Biochemist: The target is an Activator of Hsp90 ATPase homologue 1/2-like C-terminal domain-containing protein from Chloroflexota, or one domain of it: MRMVQQRPSDPTTLVIETLFCHTSAETVFNYLTQPALLQQWWPQEATIEPCCGGQYHLSWPQMNWHLRGQYLCFEPGARLTFTWHWDHDEEGTSETVVDVIIEQAVNGDIRLQLTQGPYAETPEDQNLRLEHHLPGWLHFLPRLQACVQATGR

The starting design is an 86-residue minibinder: VTVKLEIPDNLGEAVREALEENREEIEERAEEALEESEDEDAVKFLTMRIKVGNFNVRFNFRIRKVPGSKEYRIKPIPRSFYVEYN

Where do they meet?

Structural biologist: The target offers a hydrophobic patch around M63 and W65, a loop carrying H88, D89 and E90, and a helical stretch from P123 to R143, acidic early and aromatic later. The binder mainly uses its strands and C-terminal loop. Every structure and binding effect here is computed, not measured.

Biochemist: Binder F59, on the third strand, makes no steady target contact. Before I order F59->Y, does it hurt binding?

Structural biologist: Yes, predicted binding suffers badly, with no reliable pose. Contacts don't explain it; perhaps the hydroxyl disturbs the binder's core.

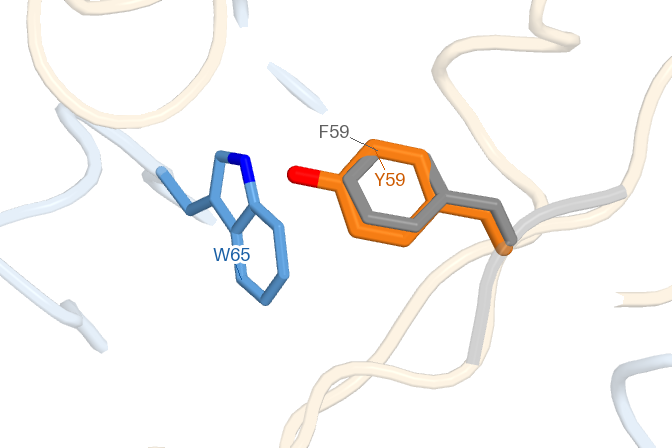
F59->Y near target W65, with the old side chain gray, the new one orange and target residues blue. Only one of the repeated predictions is pictured each time, with dashes for its possible hydrogen bonds; the description keeps to bonds found in a majority of the models.

Biochemist: Neighboring R58 forms a salt bridge with target E131, hydrogen-bonds to its backbone and H132, and lies against P135. Is R58->L a stronger or weaker candidate?

Structural biologist: Weaker, the prediction says. Leucine only rests on target H132, and probably cannot replace arginine's polar bonds.

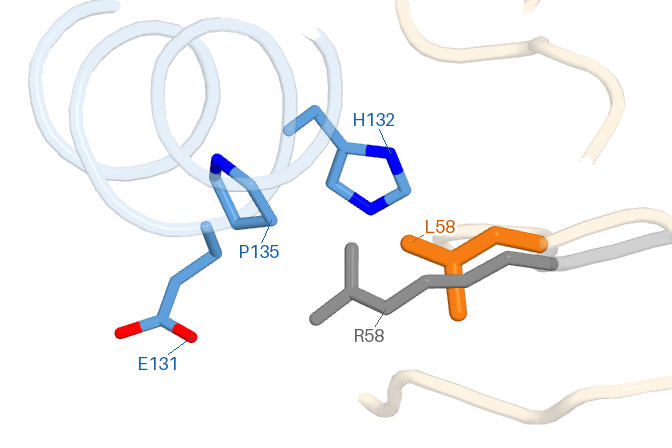
R58->L with target E131, H132 and P135.

Biochemist: Strand residue F55 touches target Q44, Q62 and M63; loop residue Y82 touches target P135, G136, H139 and F140. Tighter or looser after F55->M with Y82->W?

Structural biologist: Tighter, as modelled, so this becomes the working design. Methionine keeps target Q62 and M63. Tryptophan keeps tyrosine's partners and donates a hydrogen bond to the target's H132 backbone. That may help, but neither mutation can be credited alone.

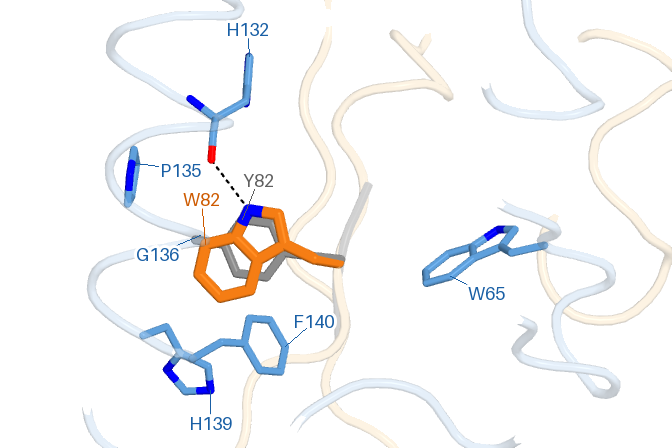
Y82->W with target W65, H132, P135, G136, H139 and F140.

Biochemist: V52, on the second strand, sits against target M63. What is the net effect of V52->G?

Structural biologist: A large predicted loss. Glycine loses that contact, and others rearrange. Removing valine likely costs both hydrophobic packing and strand stability.

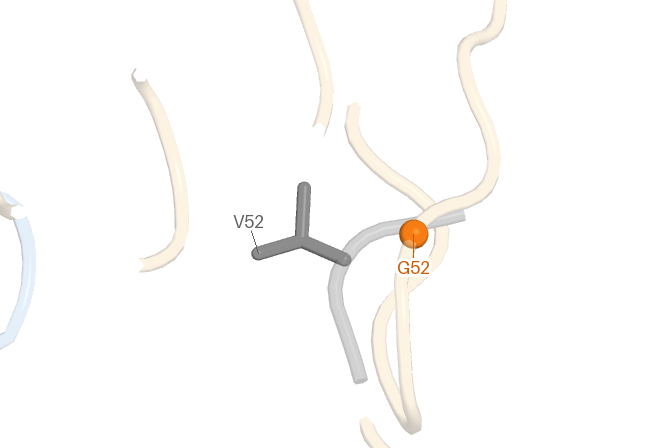
V52->G, with the old binder laid onto the new pose and no target residue close enough to draw.

Biochemist: In the C-terminal loop, S80 touches target H132 and F81 touches target W65. Should I worry about S80->Y with F81->W?

Structural biologist: Yes, binding is predicted to worsen sharply. The residues roughly trade sides: tyrosine meets target W60, W65 and W86, and tryptophan meets target E131, H132 and G136. Binder R79 loses its salt bridge to target D125. The combined bulk seems to displace the loop.

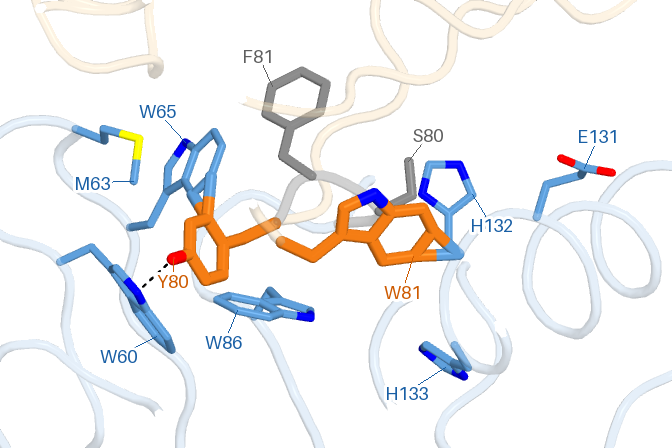
S80->Y and F81->W, with the old binder laid onto the new pose, near target W60, W65, W86, E131 and H132.

Biochemist: Loop residue G12 grazes target M63 and N64; strand residue V57 contacts target M63 and W65. Predict the consequence of G12->W with V57->I.

Structural biologist: Probably much weaker engagement, with no dependable pose. Both add bulk, so crowding is plausible, but either could be responsible.

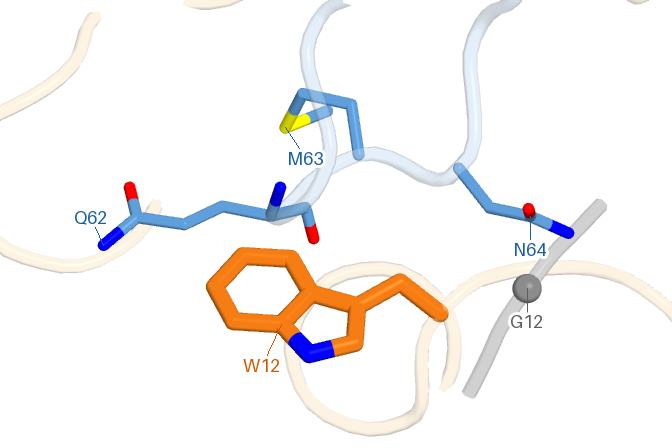
G12->W with target Q62, M63 and N64.

Biochemist: Back to V52, against target M63. Before I order V52->S, does it hurt binding?

Structural biologist: Yes, severely in the prediction, which finds no convincing pose. Together with glycine, this suggests the position needs a hydrophobic side chain.

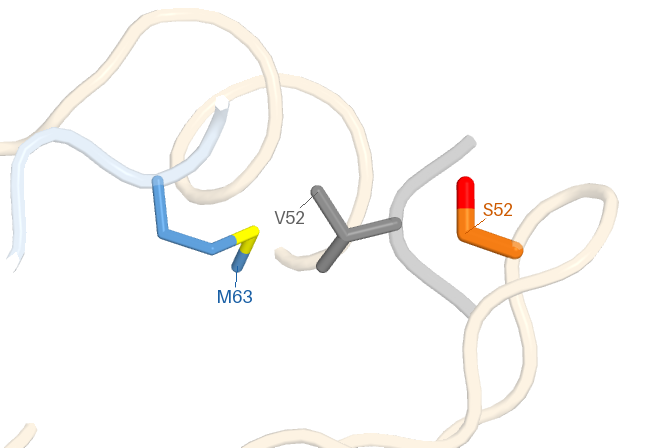
V52->S with target M63.

Biochemist: Loop residue P78 contacts target H88 and bonds to it through the backbone, while F81 touches target W65. Is P78->F with F81->I stronger or weaker?

Structural biologist: Much weaker, by prediction. Both positions keep their partners, so contacts don't explain it. Losing proline's rigidity or adding a branched side chain might strain the loop.

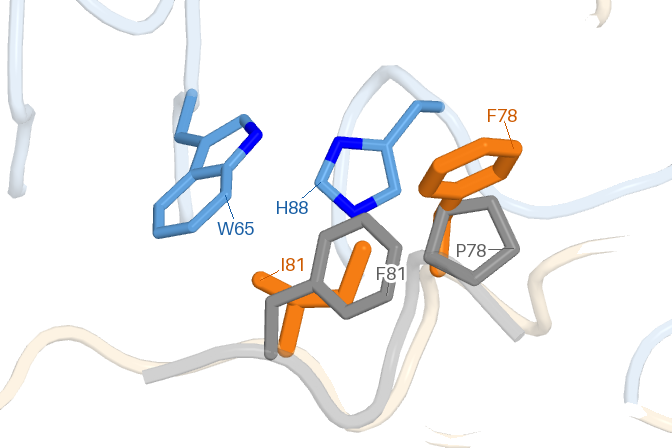
P78->F and F81->I with target W65 and H88.

Biochemist: Loop residue N10 just brushes target H88, and F81 still lies on target W65. Tighter or looser after N10->R with F81->M?

Structural biologist: Predicted tighter, and both enter the working design. Arginine hydrogen-bonds to the target backbone at H88 and D89 and lies against H88 and E90. Methionine touches both target W65 and H88. Their longer reach may help, though their shares are unknown.

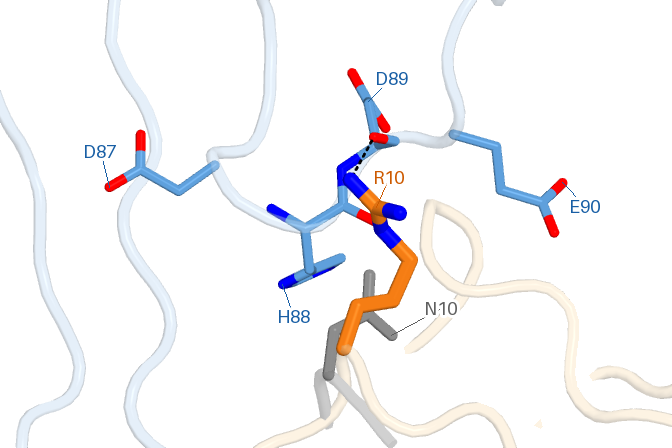
N10->R with target D87, H88, D89 and E90.

Biochemist: M81 now spans target W65 and H88. What is the net effect of M81->I?

Structural biologist: A net loss in modelled binding. Isoleucine keeps target W65 but misses H88, suggesting that a longer, unbranched chain fits better.

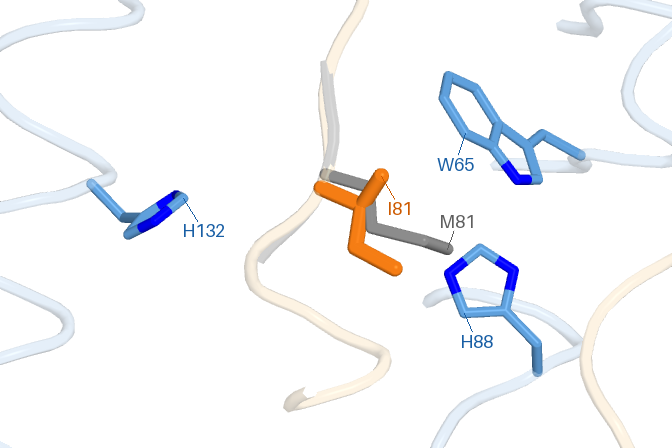
M81->I with target W65, H88 and H132.

Biochemist: Loop residue R79 pairs with target D125, touches T93 and L128, and makes a backbone bond to H132. Should I worry about R79->K?

Structural biologist: Yes, binding is predicted to worsen. Lysine keeps target T93 and L128 but loses both polar links. Charge alone seems insufficient without arginine's reach and forked tip.

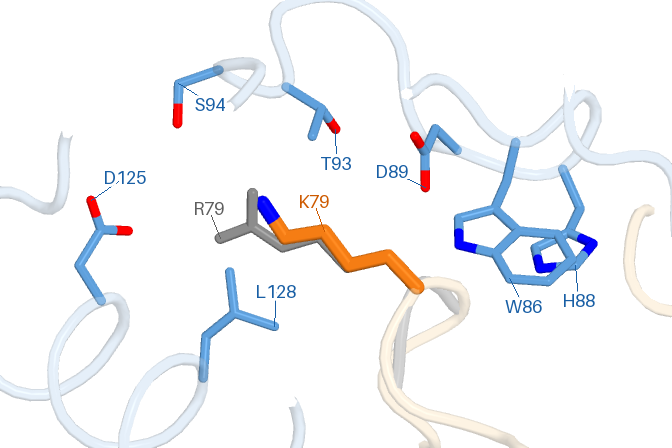
R79->K with target residues including T93, D125 and L128.

Biochemist: R10 bonds to the target backbone at H88 and D89 and touches H88 and E90. Predict the consequence of R10->Q.

Structural biologist: Probably no change in engagement, so arginine stays. Glutamine retains the bond and contact with target H88, suggesting that positive charge is dispensable here.

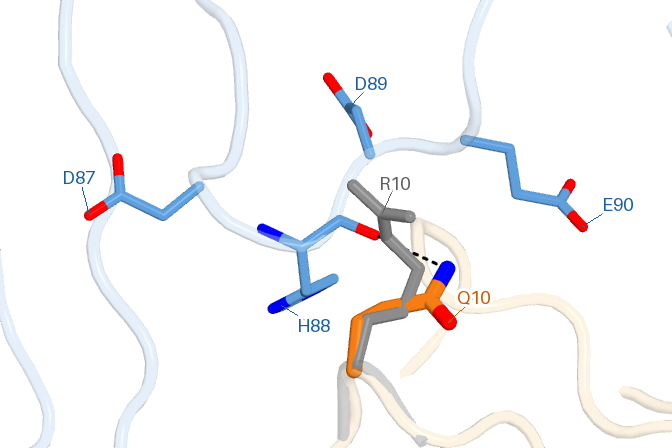
R10->Q with target D87, H88, D89 and E90.

Biochemist: R58 bonds to the target's E131 backbone and touches P135; P78 bonds to target H88 and touches H88 and E90. Before I order R58->K with P78->Y, does it hurt binding?

Structural biologist: Yes, predicted binding drops steeply, with no trustworthy pose. Both positions have been changed in unfavorable mutants before, so I can't single one out.

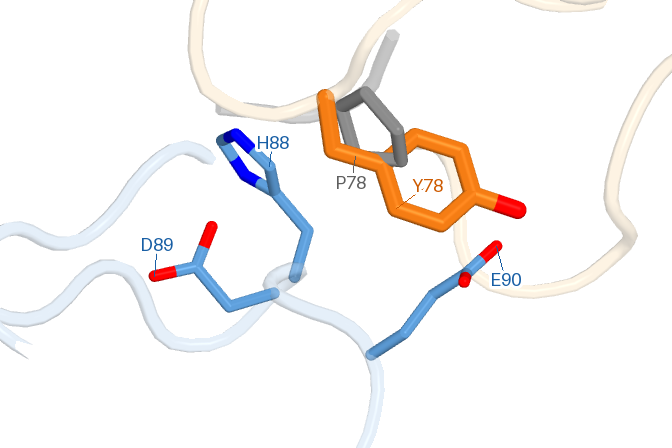
P78->Y with target H88, D89 and E90.

Biochemist: M55 touches target Q62 and M63, and M81 touches target W65 and H88. Is M55->W with M81->Q stronger or weaker?

Structural biologist: Weaker, as computed. Tryptophan hydrogen-bonds to target Q62 and glutamine to target W65, but the H88 contact disappears. The new bonds may not repay the lost packing.

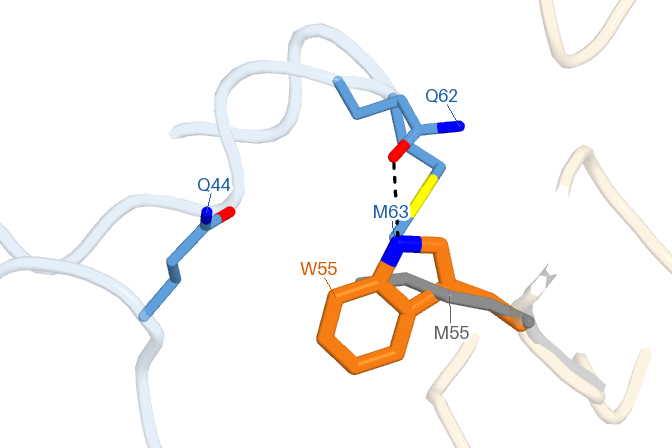
M55->W with target Q44, Q62 and M63.

Biochemist: Near the C-terminus, Y85 lies against target F140 and R143, with a backbone bond to H139. Tighter or looser after Y85->W?

Structural biologist: Looser, in the model. Tryptophan keeps the bond and target R143 but trades F140 for Q40 and W41. The larger ring probably fits tyrosine's place poorly.

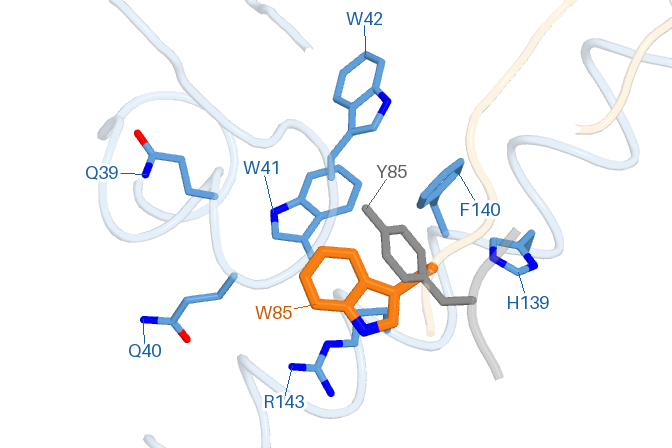
Y85->W with target Q40, W41, H139, F140 and R143.

Biochemist: Starting from that same tyrosine against target F140 and R143, what is the net effect of Y85->G?

Structural biologist: A large computed loss. Only the backbone bond to target H139 survives there, so the ring's packing appears important.

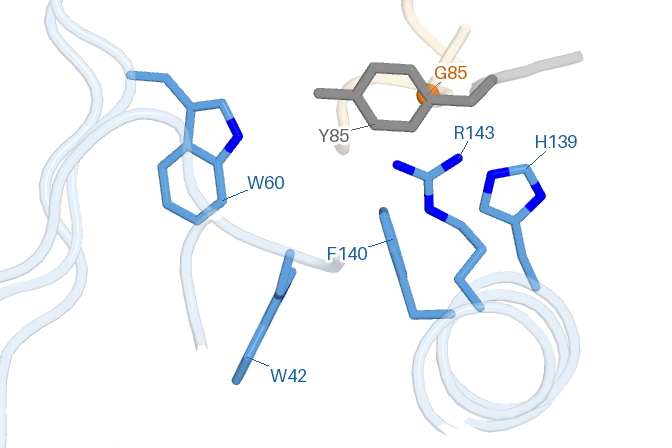
Y85->G with target W42, W60, H139, F140 and R143.

Biochemist: R10 holds the target's H88 loop, and strand residue F45 covers target P123, E124 and N127. Should I worry about R10->S with F45->Y?

Structural biologist: Yes, weaker binding is expected. Serine scarcely reaches target H88, tyrosine keeps only target N127, and binder R64 loses its salt bridge to target E124. Any of these could contribute.

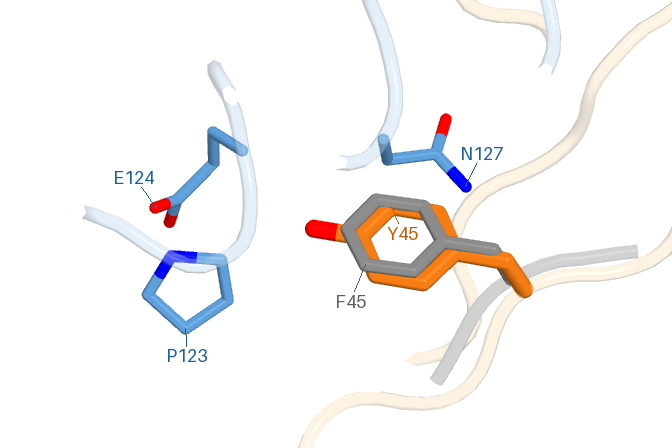
F45->Y with target P123, E124 and N127.

Biochemist: Binder N60, on the third strand, hydrogen-bonds to target N127. Predict the consequence of N60->G.

Structural biologist: Probably stronger engagement, and it joins the working design. Glycine gives up that bond and only grazes target H132. However, binder T47 now contacts that histidine and binder S80 makes a backbone bond to it, while binder R79 takes over from R64 in pairing with target E124. Removing the side chain may let the surfaces settle together.

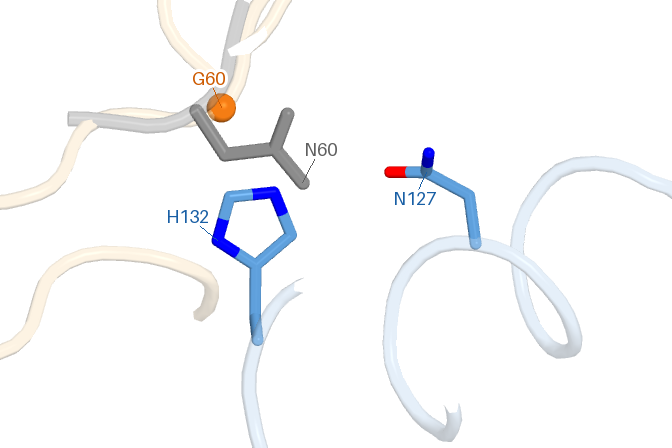
N60->G with target N127 and H132.

Biochemist: Which design is best overall?

Structural biologist: The one carrying N10->R, F55->M, N60->G, F81->M and Y82->W. It has a confident modelled interface and is predicted to bind far better than the start: VTVKLEIPDRLGEAVREALEENREEIEERAEEALEESEDEDAVKFLTMRIKVGNMNVRFGFRIRKVPGSKEYRIKPIPRSMWVEYN

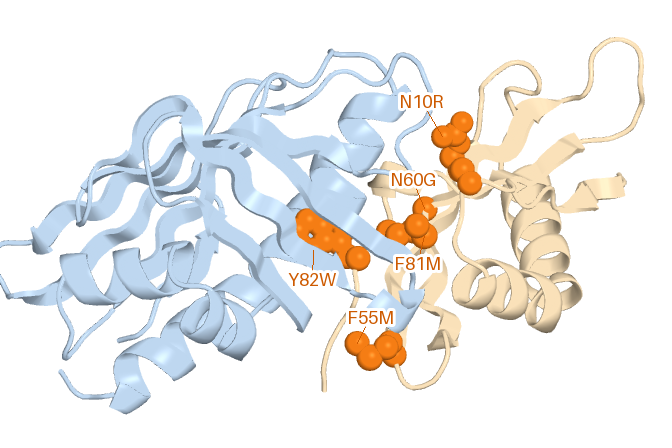
The final complex, target pale blue and binder pale orange, with side chains that differ from the start as orange spheres.

Biochemist: So what does this target want from a binder?

Structural biologist: The predictions favor hydrophobic cover for target M63 and W65, supplied by binder V52, M55, V57, M81 and V83. Binder W82 and Y85 provide aromatic packing around target F140, though W82 and M55 only appear as a pair. They favor arginine at binder 79 for target E124 and D125, and at 58 for target E131. Binder 10 suits a long hydrogen-bond donor toward the target's H88 loop, and binder 60 suits glycine, leaving room near target H132.

They argue for keeping binder F59 and, less certainly, F45 and P78. Avoid glycine or serine at binder 52, isoleucine at 81, tryptophan or glycine at 85, and bulky rings at 80 and 81 together.